Biochemist: The target is a MaoC-like domain-containing protein from unclassified Candidatus Rokubacteria.

Target sequence: MPGPVEGSGRPITITQERIGRYAEITEDWNPLHVDEAFARTTAFGGVIAHGMLSLNLAWELLREIHGDDGIADIELTVRFKKPVRPGDTVRARVRREADAAGGWEVWIENQAGDAVIAGHARPAP

Starting minibinder: MKFILLFLLLYQILFNDDDGDLTDEEKFRKYAGLVIEVEFPDENTVIITDSEANAGKPPSDEELREVRKALKQIDSHPMGEPITIISRRE

This is the structural model for those sequences.
């Protein structure tokens, strides 16, 4: 069987410090991500991370599988399924799709094994 | 020089590498300049095109705004709804 059927990235703890650094470089200061008093008033009940913090782990795992050149033309379709909170540990996972041409199932799971992001990657058209 | 997609750049800045000499903003600007086009063909799709031909060029303020807009669009996408992100290289 050429190549791996499944892959797993290293776990990363999403700290408030990392959330703040992301907010600064992207200029995305939505108080939902950075202001605990505000976030407690929302349906989330507390601060949540920007979704891209976790999603970036999937791109790195895909790069490890496909190489730098192989990820240059990828279509990634995902859903954000659960919030990620300060202190959560997340990791990327992939599994080769059995009946898809060049496709991979992709997800990000937290420390409890919940999928916080899920979807698939395919060669871009 | 390795060719880096925007998303891999964010990973490198935030999780993997500490270059000590550059701030996060300096790293972001160094690599965001590789992006040559961002498109939103519909509300559920973002297309990001980059080019190694832009390596070493600092991004304009407008280019940075476009990159940041793409990230904010992804981050504001409603939970449970699919979003498609297409990475392209020229």
């Amino acid at each position: 069987m050429p190549g791996p059927v499944e892959g797993s990235g290293r776990p990363i703890t999403i700290t408030q410090e990392r959330i703040g650094r992301y907010a600064e470089i992207t200029e995305d200061w939505n108080p939902l991500h950075v202001d605990e008093a505000f976030a407690r008033t929302t349906a989330f009940g507390g601060v949540i991370a920007h979704g891209m913090l976790s999603l970036n782990l999937a791109w790195e795992l895909l790069r490890e599988i496909h190489g730098d050149d192989g990820i240059a033309d990828i279509e990634l379709t995902v859903r954000f399924k659960k919030p990620v909170r300060p202190g959560d540990t997340v990791r990327a996972r992939v599994r080769r799709e059995a009946d898809a041409a060049g496709g991979w199932e992709v997800w990000i799971e937290n420390q409890a094994g919940d999928a916080v992001i899920a979807g698939h990657a395919r060669p871009a058209p | 020089m390795k060719f880096i997609l925007l998303f891999l750049l964010l990973y490198q800045i935030l999780f993997n590498d500490d270059d000590g000499d550059l701030t996060d903003e300096e790293k972001f600007r160094k690599y965001a300049g590789l992006v040559i086009e961002v498109e939103f063909p519909d509300e559920n799709t973002v297309i990001i095109t980059d080019s190694e031909a832009n390596a070493g060029k600092p991004p304009s303020d407008e280019e940075l705004r476009e990159v940041r807009k793409a990230l904010k669009q992804i981050d504001s996408h409603p939970m449970g709804e699919p979003i498609t992100i297409i990475s392209r290289r020229e």

Structural biologist: Every structure and binding outcome we discuss comes from a computational prediction, and none is measured.

Biochemist: What does Y11→F/I83→V do to the starting binder?

Structural biologist: Predicted affinity is about the same, so the parent stays. In the binder's first helix, F11 loses tyrosine's hydrogen bond to the target's R10 but still lies against N56, L57 and E60. In the third strand, V83 keeps both side-chain contact and backbone pairing with the target's V78. The hydroxyl at 11 appears dispensable.

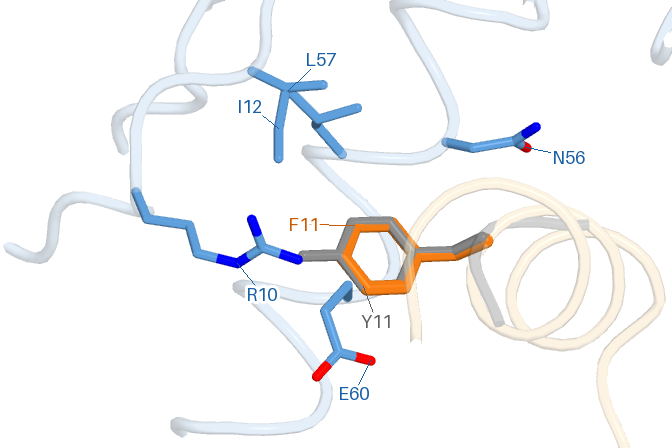
Y11→F beside target residues R10, N56, L57 and E60, with the old side chain gray, the new one orange and the target's residues blue. Dashes in these pictures mark polar contacts in a single prediction; some don't hold up in repeat predictions, and the text doesn't count them.

Biochemist: How about I13→Y/I83→L?

Structural biologist: The model sees no real difference, and neither change is kept. Y13, in the first helix, loses a backbone hydrogen bond to the target's R21. L83 still pairs with the target's V78, while its side chain turns toward F80. Position 83 seems to accept various aliphatic residues, perhaps because backbone pairing survives the swaps.

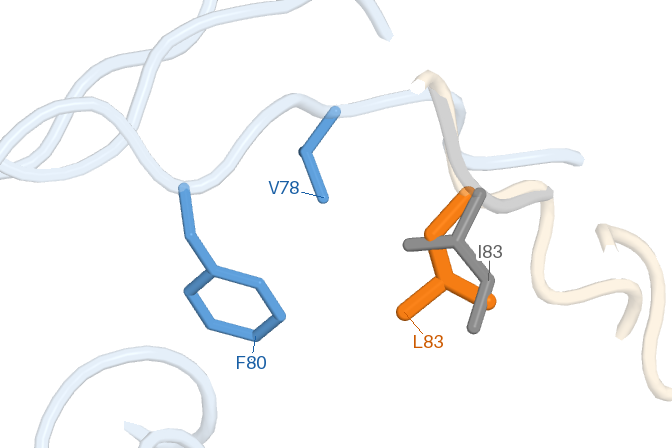
I83→L with target residues V78 and F80.

Biochemist: And F7→L/L14→Y/S87→R?

Structural biologist: This variant is predicted to bind about as well as the parent, which stays. In the first helix, L7 loses the ring's contacts with the target's M52 and W59, and Y14 gives up R21 and Y22, only grazing R18. In the third strand, R87 leaves the target's W59 but meets A72 and hydrogen-bonds to the I71 backbone. Gains may offset losses.

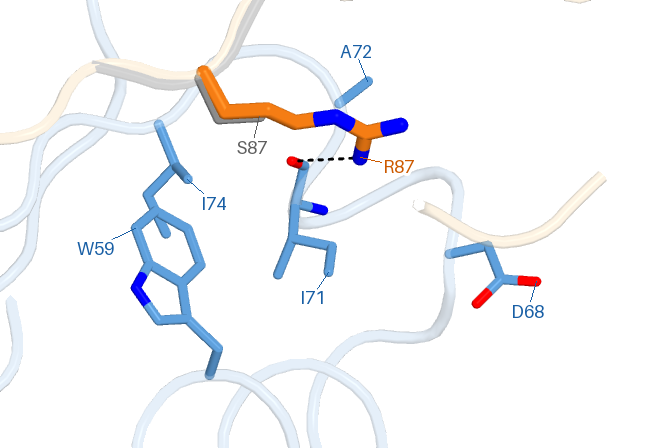
S87→R with target residues W59, I71, A72 and I74.

Biochemist: What happens with L10→M/I13→V, both in the first helix?

Structural biologist: Predicted affinity holds level, so we keep the parent. The longer, flexible M10 retains leucine's contacts with the target's Y22 and N56 and also reaches I25. V13 preserves the hydrogen bond to the target's R21, which uses the binder's backbone.

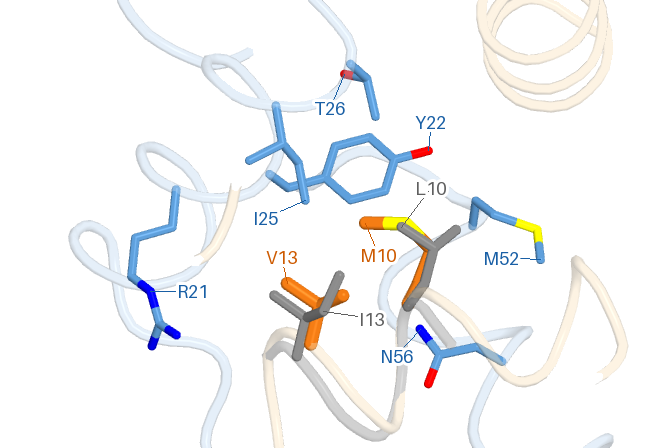
L10→M/I13→V with target residues R21, Y22, I25 and N56.

Biochemist: What about L8→V/I74→H/I86→L?

Structural biologist: It is predicted to bind worse and is dropped. The shorter V8 still touches the target's W59 and R63 but misses E60, while L86 adds A124 to its E75 contact. In the third helix, I74 sat against the target's M52 and F80, whereas H74 only brushes F80. The binder's D75 also loses its hydrogen bond to the target's Y22. Polar histidine may suit that greasy patch poorly, though its effect isn't isolated.

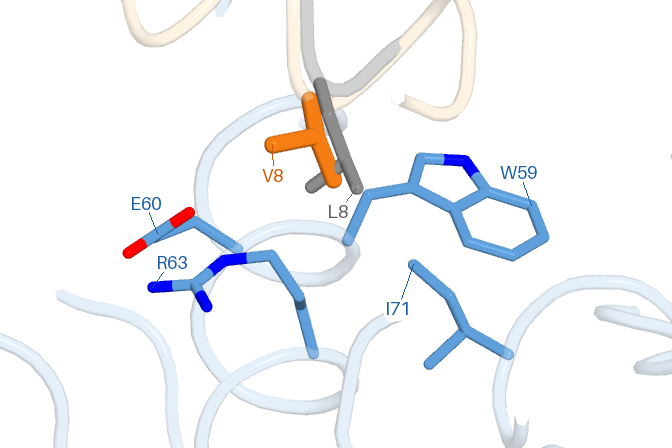
L8→V with target residues W59, E60 and R63.

Biochemist: How does L5→P/L34→T fare?

Structural biologist: Predicted affinity is higher, and this becomes the parent. L5, in the loop before the first helix, touched the target's W59 and I71, but P5 has no lasting contact in this prediction. Position 34, in the second helix, makes none before or after. Proline might stiffen the loop, but the contacts don't explain the gain.

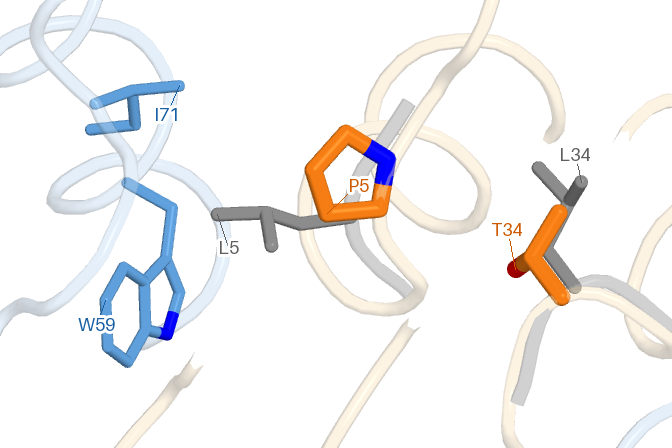
L5→P/L34→T with target residues W59 and I71.

Biochemist: What comes of F7→N/E25→H/D75→R?

Structural biologist: The variant is far less likely to bind, by the model, and is discarded. N7 keeps the target's W59 but loses M52. In the second helix, H25 removes a negative charge near the target's E24 and E27. D75, in the third helix, nestled against the target's H50 and hydrogen-bonded to Y22 and the backbone of G51 and M52. R75 trades all that for a salt bridge with the target's D28. I suspect this site needs a short hydrogen-bond acceptor, even with a like charge nearby.

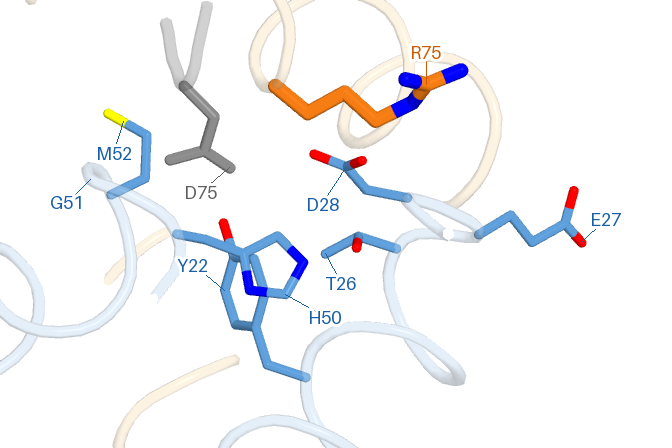
D75→R with target residues Y22, D28, H50, G51 and M52.

Biochemist: And S87→Y/R89→P, in the third strand?

Structural biologist: Predicted affinity is lower, so the parent stands. Y87 touches the target's W59, I71 and A72, but its backbone pairing moves from I74 to D73. R89 hydrogen-bonded to the target's D73 and the backbone of D69, whereas P89 merely rests against D73. Proline has no amide hydrogen to donate, so the strand's end may fray.

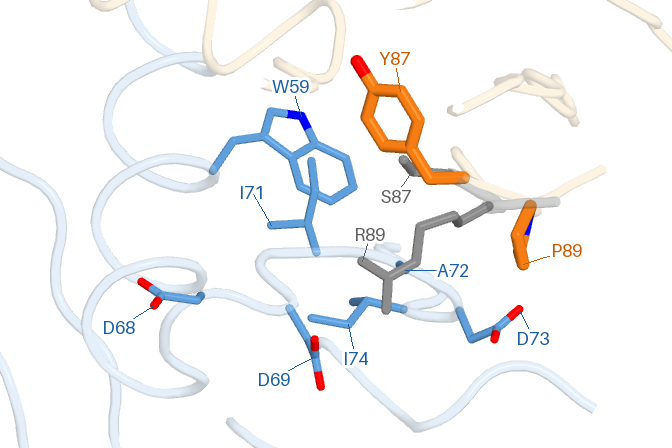
S87→Y/R89→P with target residues W59, D69, I71, A72, D73 and I74.

Biochemist: What does the model make of L10→Q/E25→K/R65→A?

Structural biologist: It is predicted to bind better, and all these changes enter the parent. E25 faced the target's acidic E24 and E27, while K25 lies against E24 and forms a salt bridge with E27. Q10 keeps the target's N56 and adds I25. Position 65, in the third helix, stays out of contact. Turning repulsion into attraction is a plausible reason, though Q10 may contribute too.

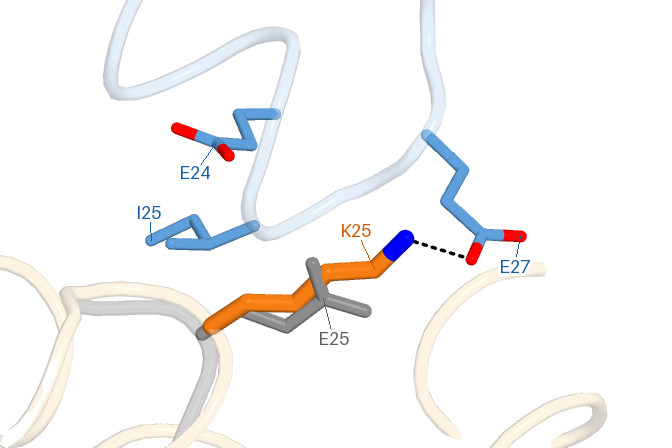
E25→K with target residues E24, I25 and E27.

Biochemist: What about Q10→L/A32→S/S87→Q?

Structural biologist: By the model, binding is less likely, so the changes go. Back as leucine, position 10 loses the target's I25, and position 32, in the second helix, touches the target in neither form. Q87 keeps backbone pairing with the target's I74 but loses it with D73, and no longer nestles against I71. Either loss could matter.

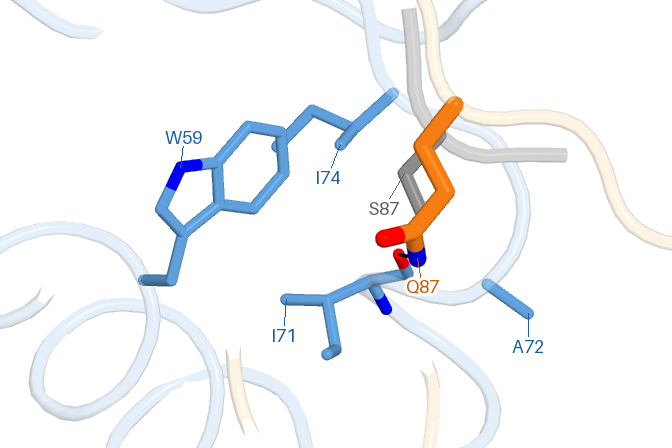
S87→Q with target residues W59, I71, A72 and I74.

Biochemist: How about Q12→E/F15→Y/D21→G?

Structural biologist: Predicted affinity is essentially unchanged, and so is the parent. F15, late in the first helix, sits among the target's I12, I14, R18, L53 and L57. Y15 occupies much the same pocket, swapping its snug contact with L53 for a hydrogen bond to that residue's backbone. E12 brings a like charge near the target's E60, and loop position 21 remains out of contact.

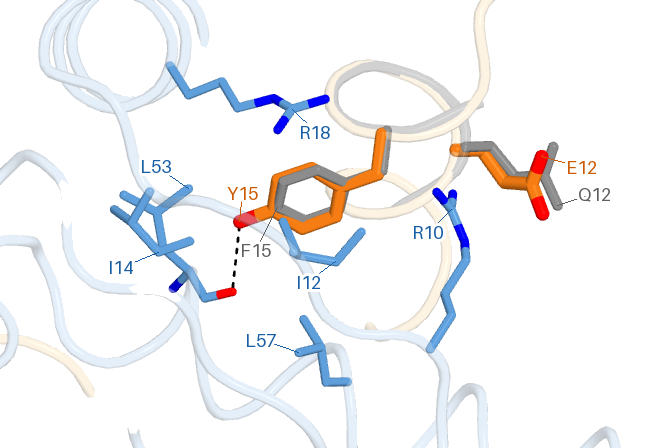
F15→Y/Q12→E with target residues I12, I14, R18, L53 and L57.

Biochemist: What is the outcome for Y11→D/R68→T/G80→W?

Structural biologist: Predicted affinity is much lower, and nothing carries forward. D11 loses the ring's contacts and puts a negative charge near the target's E60. R68, in the third helix, made a salt bridge with the target's E27 and a hydrogen bond to the I25 backbone, but T68 only touches T26. In the loop, W80 retains backbone pairing with the target's F80 and adds contacts with R79 and K81. The losses at 11 and 68 seem the likelier causes.

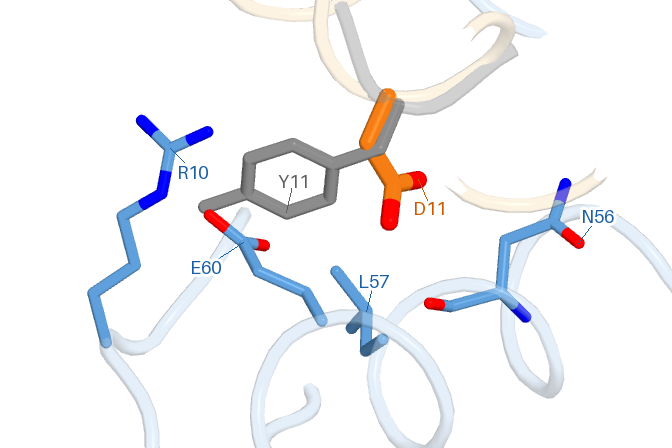
Y11→D with target residues R10, N56, L57 and E60.

Biochemist: And L8→Y/R68→G/K72→S?

Structural biologist: This one is predicted to bind far worse and is set aside. Y8 keeps leucine's contacts and adds hydrogen bonds to the target's E60 and R63. However, G68 loses arginine's salt bridge and hydrogen bond, and S72 exchanges a hydrogen bond to the target's E27 backbone for one to D28. Stripping positive charge from the third helix probably hurts beside these acidic residues, and glycine may also loosen the helix.

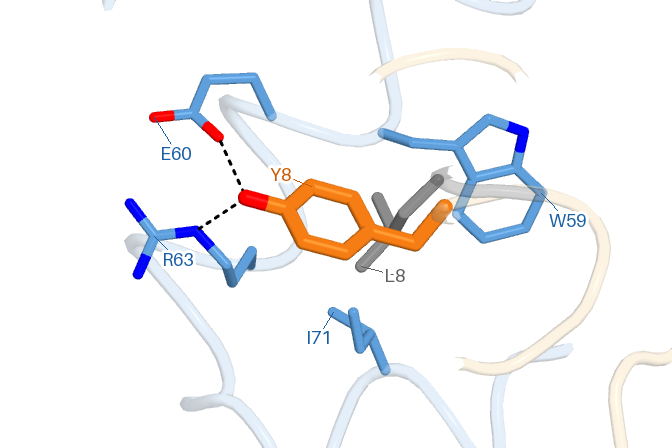
L8→Y with target residues W59, E60, R63 and I71.

Biochemist: What does D24→E/L71→Y/M79→E do?

Structural biologist: The model rates it much less likely to bind, so the parent remains. E24, in the binder's second helix, preserves the salt bridge to the target's R21, and Y71, in the third, settles against T26. The loop residue M79 reached the target's F44, F80, K81, K82 and P83, but E79 retains only K81. A carboxylate is probably a poor match for those aromatic rings, although the other changes could share the blame.

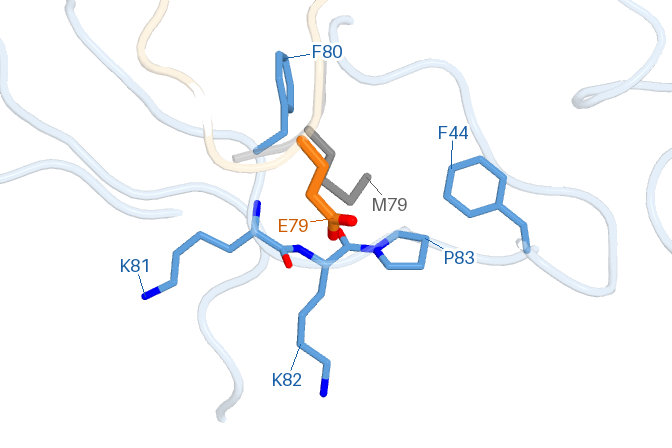
M79→E with target residues F44, F80, K81, K82 and P83.

Biochemist: What about pairing F15→Y/S87→Q?

Structural biologist: Predicted affinity falls, and the pair is not kept. Y15 again hydrogen-bonds to the target's L53 backbone, this time losing I14. Q87 loses its contacts with the target's I71 and D73. Both variants carrying Q87 fare worse, though neither has it alone.

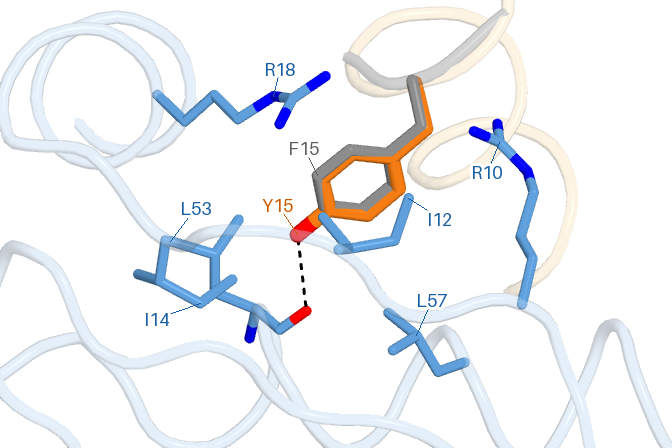
F15→Y with target residues I12, I14, R18, L53 and L57.

Biochemist: And F15→Y/D50→S?

Structural biologist: It is predicted to bind worse, leaving the parent in place. Position 50, in the second strand, is off the interface before and after. Y15 again trades close contact with the target's L53 for the backbone hydrogen bond, and the binder's S87 lets go of the target's I71 and D73. A hydroxyl may be unhelpful in this largely nonpolar pocket, but Y15 was tolerated once, so its cost is uncertain.

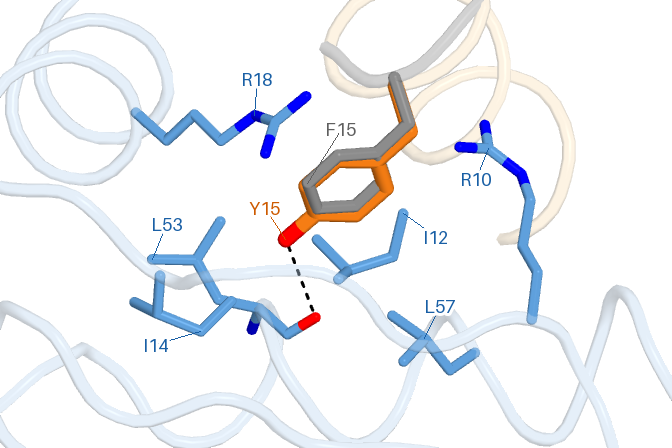
F15→Y with target residues R10, I12, I14, R18, L53 and L57.

Biochemist: How does F7→L/N16→Q/R88→M come out?

Structural biologist: Binding is about as likely as before, by the model, and the parent stays. L7 keeps the target's W59 and swaps M52 for I71. Q16, just past the first helix, loses asparagine's hydrogen bond to the target's R10. In the third strand, M88 rests against the target's D73, which arginine only skimmed. These positions appear to have some latitude.

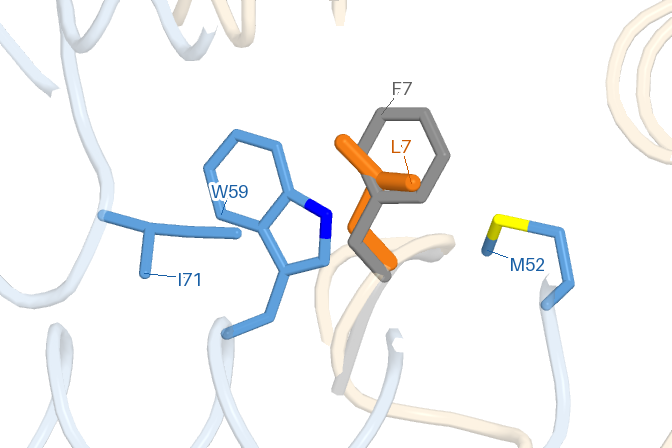
F7→L with target residues M52, W59 and I71.

Biochemist: Which design is best overall?

Structural biologist: The one carrying L5→P/L10→Q/E25→K/L34→T/R65→A. It is predicted to bind better than the start, with a confidently modelled interface.

Its sequence: MKFIPLFLLQYQILFNDDDGDLTDKEKFRKYAGTVIEVEFPDENTVIITDSEANAGKPPSDEELAEVRKALKQIDSHPMGEPITIISRRE

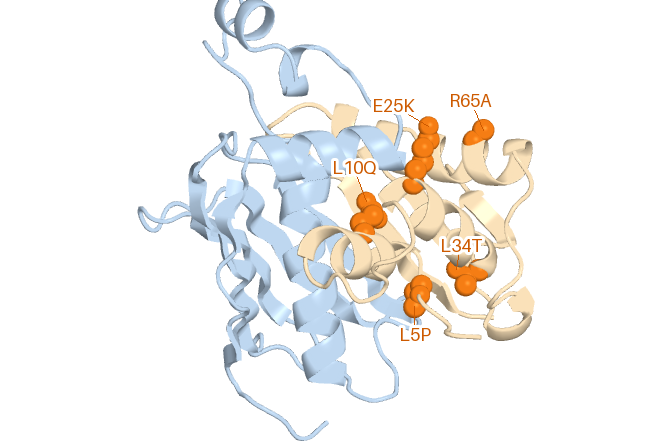
The whole final complex, with the target pale blue, the binder pale orange and the side chains that differ from the start as orange spheres.

Biochemist: So what does this target want from a binder?

Structural biologist: Changes always came in groups, so single positions are inferences. The predictions favor positive side chains at binder positions 25, 68 and 72, facing the target's acidic E24, E27 and D28. They favor a short aspartate at 75, hydrogen-bonding to the target's Y22 and the G51 and M52 backbone, with nonpolar I74 and M79 against the target's F80.

In the binder's first helix, they favor an aromatic ring at 11 and phenylalanine at 15, both against the target's L57, and tentatively glutamine at 10. Binder residues 83 to 87 pair with the target's strand from D73 to V78, with an aliphatic side chain at 83 and serine the safest choice at 87, though arginine is tolerated.

They argue against acids at binder positions 11, 25 and 79, shortening R68, histidine at 74, arginine at 75, glutamine at 87 and proline at 89. An extra hydrogen bond or salt bridge is no guarantee of higher predicted affinity when established contacts are lost alongside it.